User: Which surface of the target does this nanobody cover? The target is an acylphosphatase from Alteromonadales.

Target sequence: MSERTLKAIVAGRVQGVFYRASVKQVAEQLGISGYAKNLANGEVEVEATGQDLKLIKFTEFLEQGPSKAEVEKVSWDYIQTKQFNGFEVQ

Starting nanobody: QWQLVESGGGLVQAGGSLRLSCTASGFTVSTFYMGWYRQTAGNEREWVAFITLSGKTYYADSVKGRFTISRDNAKNTVYLQMNSLKPEDTAVYYCAALENTEENKEHWGQGTPVTVSS

Folding the sequences together gives this model.
């Protein structure tokens, strides 16, 4: 099956709570490449490339986050497919 | 022991409707991420619809508003209601299940063919 890329913006208490590290761990378990990046406005930006069903499972984790995070909203869409080398915290 | 069996495919005229069923044995559908894919000859499988553990649903843009995925836990079955069918919906439809474990194993049915005539 072909891979697809999504781009997500995560709002809430999502910086300084191990959110990006947790996202990286889940992405690696799902075979997803990309990045999770803290934005100046307090949100987290994510781009993720992987298989469709695994990407949906990944978005469910983005909404849940680790226990210390308080995720208020995840907005995502598919974008033109990109290649990444692993999954990075930025 | 783990099995997914699709049924309900067939020949239908454009504008018509079909309901596909995917019945599981050996596991409980409500504990898996369940979905439908489709494949035309010479092409890769493409996703159609997903339903999550909590019952949240997702659709490919090409089927939004026409197709509905649902789950009946009592029958251990996932459905795809396909309305307003178009010739481009012609494909073999596959049921898929993704484990809710760190191993993330996928399970597939054998497929049910759907032909939409113009």
């Amino acid at each position: 099956m072909s891979e697809r890329t999504l781009k997500a913006i995560v709002a809430g208490r999502v910086q300084g709570v191990f959110y990006r590290a947790s996202v990286k761990q889940v992405a690696e378990q799902l075979g997803i490449s990309g990045y999770a990046k803290n934005l100046a406005n307090g949100e987290v930006e994510v781009e993720a490339t992987g298989q469709d069903l695994k990407l949906i499972k990944f978005t469910e984790f983005l909404e849940q986050g680790p226990s210390k995070a308080e995720v208020e909203k995840v907005s995502w869409d598919y974008i033109q497919t990109k290649q990444f080398n692993g999954f990075e915290v930025q | 022991q783990w099995q997914l069996v699709e049924s309900g495919g067939g020949l239908v005229q454009a504008g018509g409707s079909l309901r596909l069923s995917c019945t599981a044995s050996g596991f409980t559908v409500s504990t898996f991420y369940m979905g439908w894919y489709r494949q035309t000859a010479g092409n890769e499988r493409e996703w159609v619809a997903f339903i999550t553990l909590s019952g949240k649903t997702y659709y490919a843009d090409s089927v939004k508003g026409r197709f509905t995925i649902s789950r009946d836990n009592a029958k251990n079955t996932v459905y795809l209601q396909m309305n307003s069918l178009k010739p481009e919906d012609t494909a073999v439809y596959y049921c898929a299940a993704l484990e809710n474990t760190e191993e993330n194993k996928e399970h597939w049915g054998q497929g049910t063919p759907v032909t939409v005539s113009s």

Reply: It covers the target helix running through Asp52, Leu53, Lys54, Ile56, Lys57, Glu60 and Glu63, which mixes charged and hydrophobic side chains. It also reaches the target's Gln29 and Leu30 on another helix, Trp76 and Tyr78 on a strand, and the N-terminus. Numbering is sequential along each chain and follows no antibody scheme. All structures and binding effects here are computed, not measured, and may be mistaken.

User: What happens on changing the binder's lysine 56 to arginine?

Reply: The predicted effect is about neutral. In CDR2, Lys56 forms a salt bridge with target Glu63, while arginine's broader charged group spans both Glu60 and Glu63. The added pairing brings no evident benefit, so the starting sequence remains the working design.

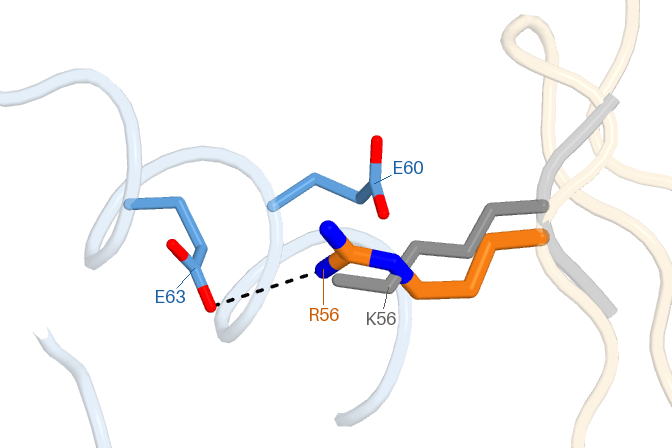
Binder lysine 56 to arginine, with the old side chain gray, the new one orange, and target Glu60 and Glu63 blue. Dashes in these pictures mark polar contacts in a single prediction; some don't hold up in repeat predictions, and the text doesn't count them.

User: What about tyrosine 33 to phenylalanine, serine 54 to arginine, asparagine 100 to glutamate and asparagine 104 to isoleucine?

Reply: Together they have a negative predicted effect and are dropped. Binder Asn104, in CDR3, hydrogen-bonds to target Lys57 and the Gln29 backbone, which isoleucine's side chain cannot do. That may contribute, but the variant has no reliable placement on the target, and no single change can be blamed.

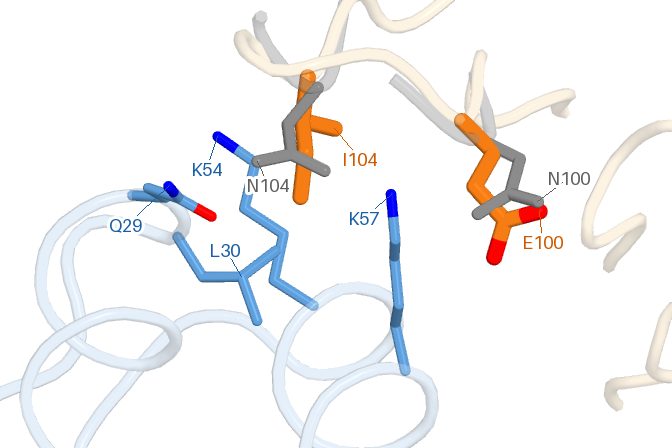
Asparagine 104 to isoleucine and asparagine 100 to glutamate, overlaid on the earlier pose near target Gln29, Leu30 and Lys57.

User: And tyrosine 33 to tryptophan alone?

Reply: The predicted effect is negative, so tyrosine stays. This CDR1 residue rests against target Lys57 and Glu60. A bulkier ring may fit that space poorly, though the new contacts are uncertain.

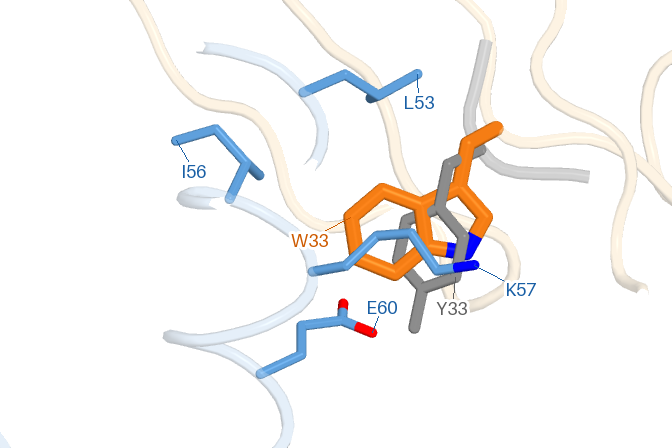
Tyrosine 33 to tryptophan beside target Leu53, Ile56, Lys57 and Glu60.

User: How does asparagine 104 to aspartate fare?

Reply: This step is negative in the prediction and is set aside. Aspartate has nearly the same shape and might attract target Lys57, but it lacks the amide group that can donate a hydrogen bond to the target's Gln29 backbone. With no dependable structure for the variant, that explanation is an inference.

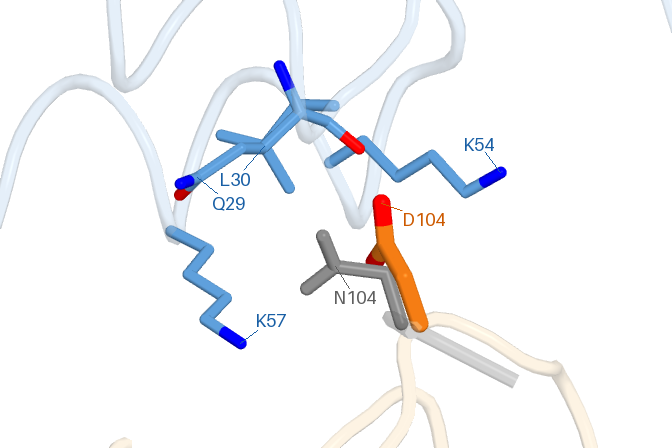
Asparagine 104 to aspartate, overlaid on the earlier pose near target Gln29, Leu30 and Lys57.

User: What does glutamate 106 to alanine do?

Reply: It has a strongly negative predicted effect, and glutamate is retained. In CDR3, Glu106 lies against target Lys54. Alanine gives up both reach and a complementary charge, which could explain the loss, but how this variant would sit is unclear.

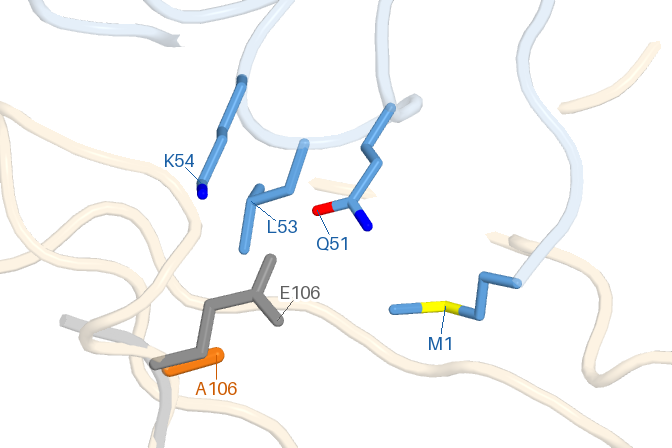
Glutamate 106 to alanine, superimposed on the earlier pose by target Met1, Leu53 and Lys54.

User: Suppose a step combines threonine 31 to serine, glutamate 102 to tyrosine, glutamate 103 to tyrosine and lysine 105 to proline?

Reply: The predicted effect is strongly negative, so none is kept. Of these binder residues, only Glu102 has a steady contact, with target Gln29. Proline or the added rings might reshape CDR3, but no trustworthy complex emerges to show the cause.

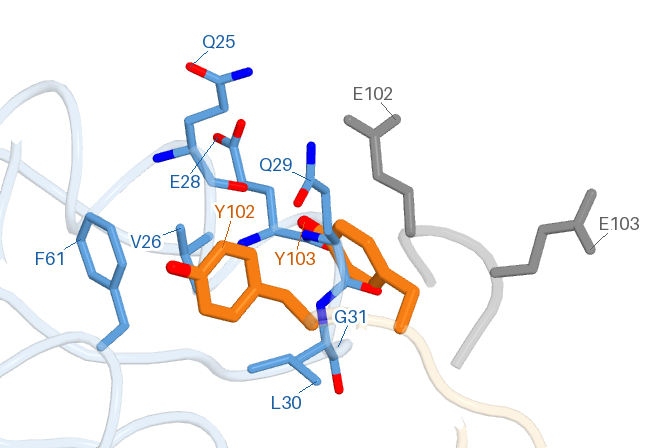
Glutamate 102 to tyrosine and glutamate 103 to tyrosine, overlaid on the earlier pose near target Glu28, Gln29 and Leu30.

User: How about phenylalanine 50 to proline, threonine 52 to isoleucine, serine 54 to leucine and lysine 56 to arginine?

Reply: This CDR2 set is predicted to have a negative effect and is discarded. Binder Phe50 covers target Asp52, Leu53 and Ile56, while binder Thr52 meets target Glu60. Proline could disturb the strand, and greasy side chains may suit that glutamate poorly, though the new arrangement is unresolved.

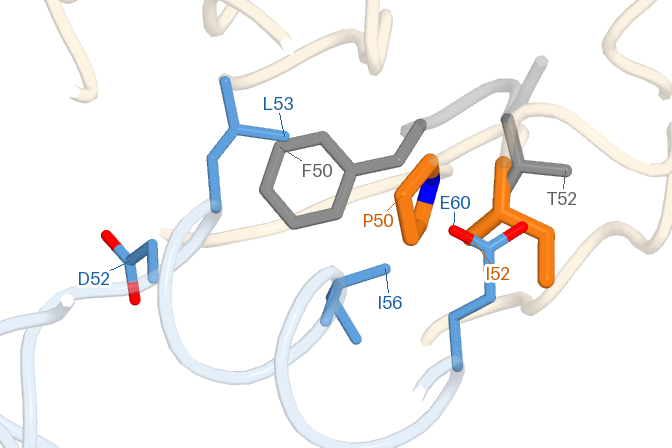
Phenylalanine 50 to proline and threonine 52 to isoleucine, with target Asp52, Leu53, Ile56 and Glu60.

User: What comes of tyrosine 33 to arginine?

Reply: A large negative effect is predicted, so Tyr33 remains. Arginine might pair with target Glu60, but it would also face target Lys57, and it yields no credible pose. Taken with the tryptophan result, this suggests a preference for a tyrosine-sized ring against those side chains.

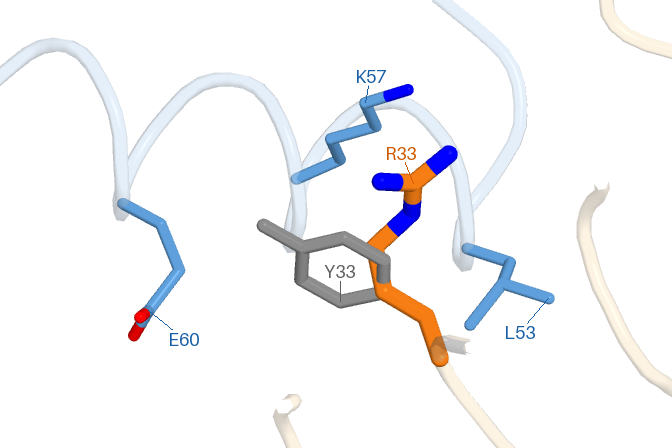
Tyrosine 33 to arginine, superimposed on the earlier pose beside target Leu53, Lys57 and Glu60.

User: And phenylalanine 50 to methionine, asparagine 100 to glutamate, threonine 101 to glutamate and asparagine 104 to tyrosine?

Reply: Their joint predicted effect is strongly negative, leaving the working design unchanged. Binder Asn104 and the Thr101 backbone both hydrogen-bond to target Lys57. Larger side chains might distort that arrangement, but the variant cannot be placed with confidence, and the change at position 50 could matter too.

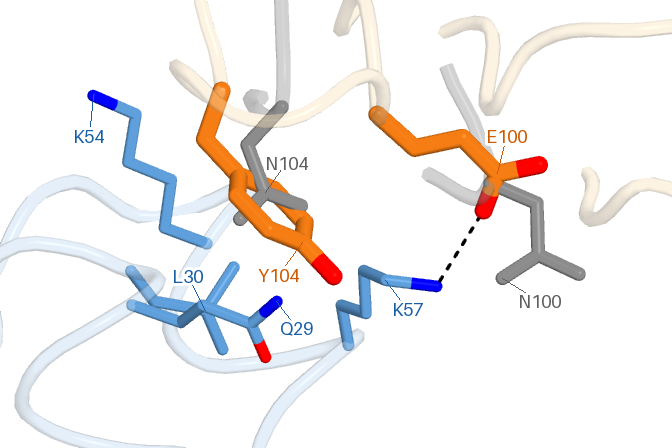
Asparagine 104 to tyrosine and asparagine 100 to glutamate near target Gln29, Leu30, Lys54 and Lys57.

User: What about threonine 52 to asparagine by itself?

Reply: Its predicted effect is negative, and it is not adopted. Binder Thr52 sits against target Glu60. Asparagine is also polar, but its longer amide may fit there less well than a compact hydroxyl. Its own contacts remain uncertain.

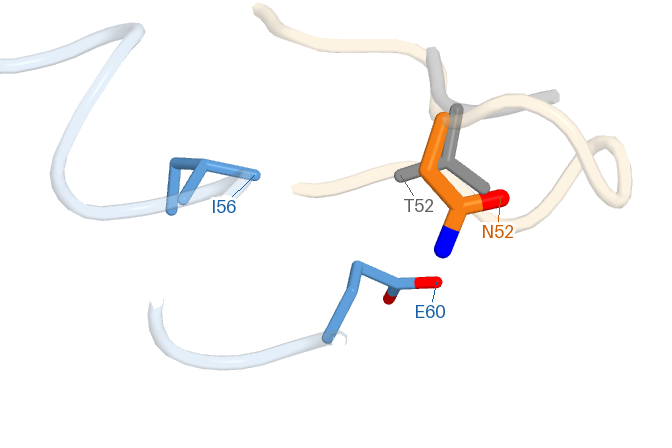
Threonine 52 to asparagine, overlaid on the earlier pose by target Ile56 and Glu60.

User: How does glutamate 99 to arginine turn out?

Reply: The prediction is negative, so glutamate stays. This CDR3 residue bonds to target Lys57 through its backbone, which arginine could also do. The variant lacks a reliable pose, and the known contact does not explain the result.

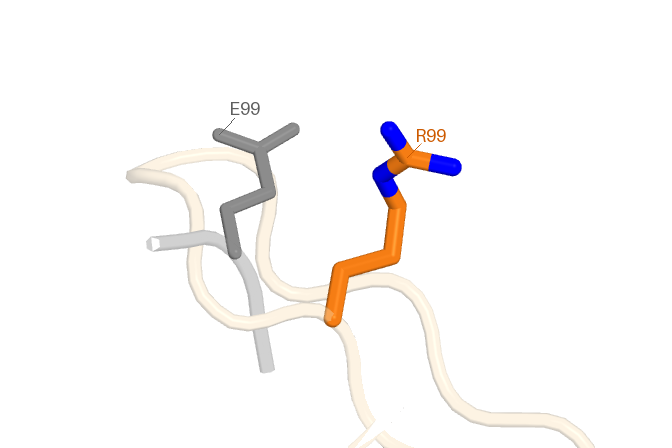
Glutamate 99 to arginine, with no target residue near enough to draw.

User: What does methionine 34 to phenylalanine do?

Reply: The predicted effect is positive, and Phe34 enters the working design. In CDR1, Met34 has no steady target contact, and phenylalanine only grazes target Leu53. Elsewhere, binder Ser54 gains a hydrogen bond to target Glu60. Binder Tyr37 loses its bond to the target's Leu53 backbone, and binder Glu44 loses its packing and backbone bond with target Ser2. The ring may therefore act indirectly, adjusting how the nanobody sits.

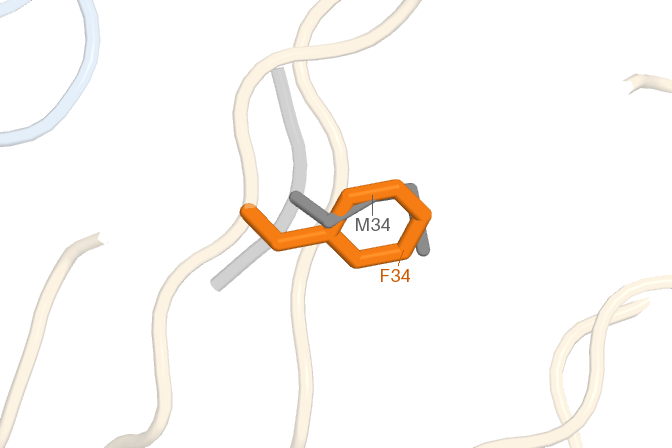
Methionine 34 to phenylalanine, with no target residue close enough to show.

User: What about the binder's leucine 53 to lysine, alanine 96 to arginine, asparagine 104 to leucine and glutamate 106 to asparagine?

Reply: This step has a strongly negative predicted effect and is dropped. It removes the hydrogen-bonding amide of binder Asn104 and the acid beside target Lys54, and puts a long, charged side chain near target Leu53. Any of these could contribute, and no dependable structure shows what replaces the old contacts.

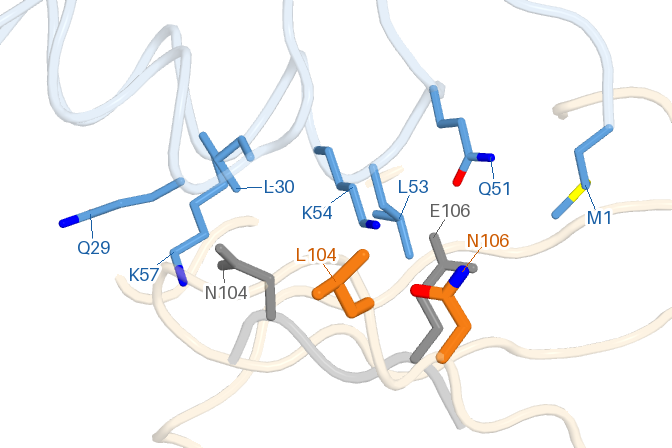
Asparagine 104 to leucine and glutamate 106 to asparagine, overlaid on the earlier pose near target Gln29, Lys54 and Lys57.

User: And phenylalanine 34 to leucine, threonine 52 to tyrosine, leucine 98 to tyrosine and asparagine 104 to glutamate?

Reply: The effect is predicted to be strongly negative, so the working design stands. In it, Thr52 hydrogen-bonds to target Glu60, and Leu98 of CDR3 nestles against target Leu53, Lys54 and Lys57. Tyrosines might crowd both sites, although the variant's geometry is uncertain and the changes cannot be separated.

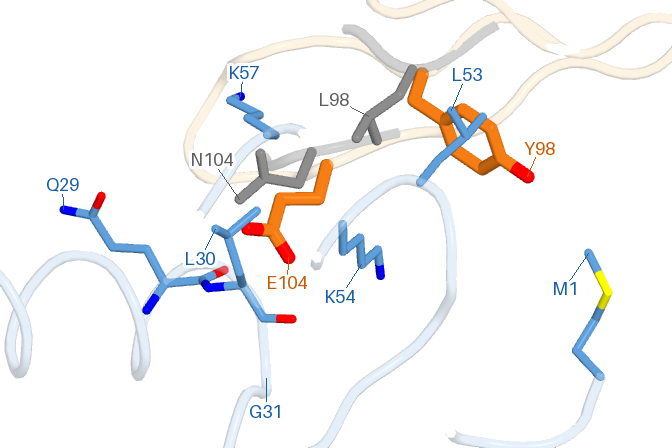
Asparagine 104 to glutamate and leucine 98 to tyrosine, superimposed on the earlier pose near target Gln29, Leu53, Lys54 and Lys57.

User: What happens with phenylalanine 50 to aspartate?

Reply: The predicted effect is strongly positive, and Asp50 joins Phe34 in the working design. The old ring lies against target Asp52, Leu53 and Ile56. Aspartate still meets Ile56 but sits close to Asp52, where like charges would ordinarily repel. Binder Tyr37 gains a hydrogen bond to target Asp52, and binder Glu44 gains one to target Ser2, while binder Glu102 and Glu106 stop packing against target Gln29 and Lys54, respectively. A smaller residue may let the framework settle differently, but the contacts do not fully explain so large a gain.

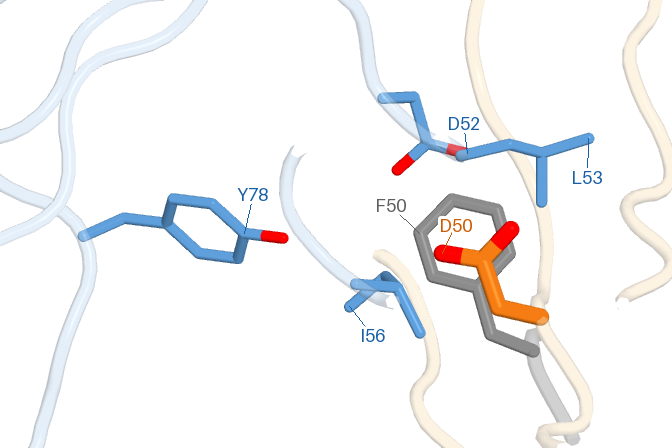
Phenylalanine 50 to aspartate beside target Asp52, Leu53, Ile56 and Tyr78.

User: How about threonine 31 to asparagine, threonine 52 to serine, glutamate 102 to proline and lysine 105 to leucine?

Reply: Together their predicted effect is positive, and all four are carried forward. Binder Ser52 keeps threonine's hydrogen bond and packing with target Glu60 but no longer leans on target Ile56, which binder Tyr33 now reaches. Proline gives up a faint contact with target Gln29, and binder positions 31 and 105 have no steady contact before or after. Serine may make room and proline may stiffen CDR3, but neither is tested alone.

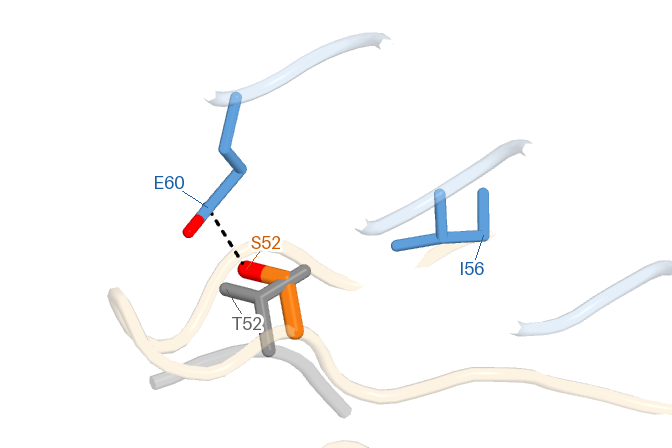
Threonine 52 to serine with target Ile56 and Glu60.

User: What about phenylalanine 34 to methionine, aspartate 50 to phenylalanine, serine 52 to tyrosine and leucine 98 to glutamate?

Reply: A strongly negative effect is predicted, and the set is rejected. It reverses two individually favorable changes, replaces the small serine at target Glu60 with a bulky ring, and puts a charge where binder Leu98 meets target Leu53. All are plausible costs, though the new contacts cannot be established.

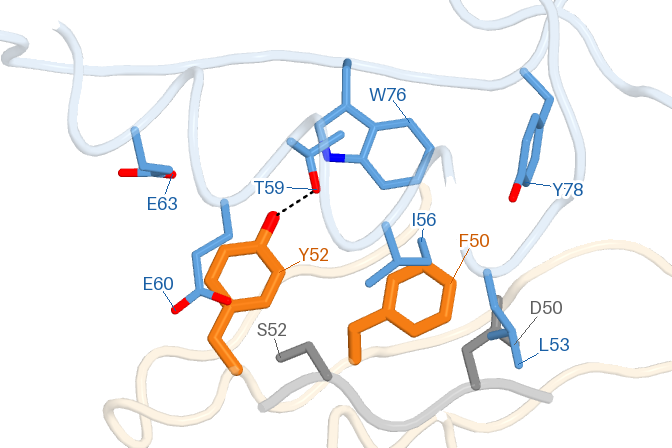
Serine 52 to tyrosine and aspartate 50 to phenylalanine near target Leu53, Ile56, Glu60 and Trp76.

User: Which design comes out best overall?

Reply: The best combines methionine 34 to phenylalanine, phenylalanine 50 to aspartate, threonine 31 to asparagine, threonine 52 to serine, glutamate 102 to proline and lysine 105 to leucine. Relative to the start, the predicted effect is strongly positive, and the interface is modelled with confidence.

Final sequence: QWQLVESGGGLVQAGGSLRLSCTASGFTVSNFYFGWYRQTAGNEREWVADISLSGKTYYADSVKGRFTISRDNAKNTVYLQMNSLKPEDTAVYYCAALENTPENLEHWGQGTPVTVSS

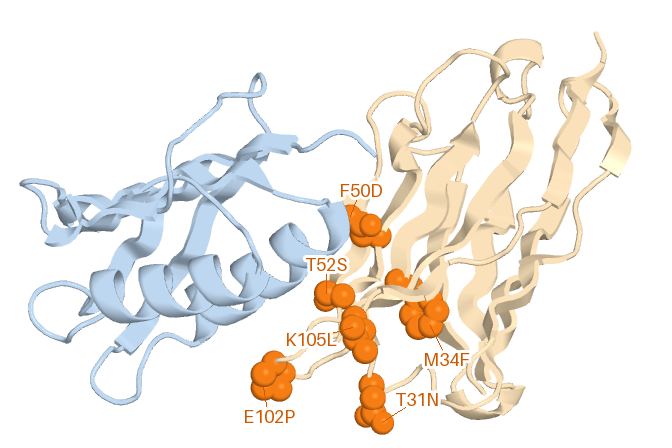
The whole final complex, with the target pale blue, the binder pale orange and side chains that differ from the start as orange spheres.

User: What does this target want from a binder?

Reply: The predictions favor hydrogen bonds around target Lys57 and Glu60, with close packing over target Leu53 and Ile56. Lys57 is held by binder Asn104 and the backbones of Glu99 and Thr101. Glu60 is met by the binder's Tyr33 and the small hydroxyl residues Ser52 and Ser54. Binder Tyr33, Tyr58 and Leu98 supply aromatic and aliphatic packing along the helix, and binder Lys56 pairs with target Glu63. The framework takes part too, with Tyr37, Glu44, Arg45 and Trp47 covering the target's N-terminus, Asp52 and Tyr78.

The binder changes favored on their own are phenylalanine at 34 and, especially, aspartate at 50, despite the nearby target acid. The predictions argue against tryptophan or arginine at 33, asparagine at 52, arginine at 99, aspartate at 104 and alanine at 106. Every combination that replaces Asn104 or Leu98, or enlarges position 52, also fares worse, though other changes accompany them. An extra salt bridge from position 56 brings no predicted gain, which suggests that fit on this surface matters more than simply adding opposite charges.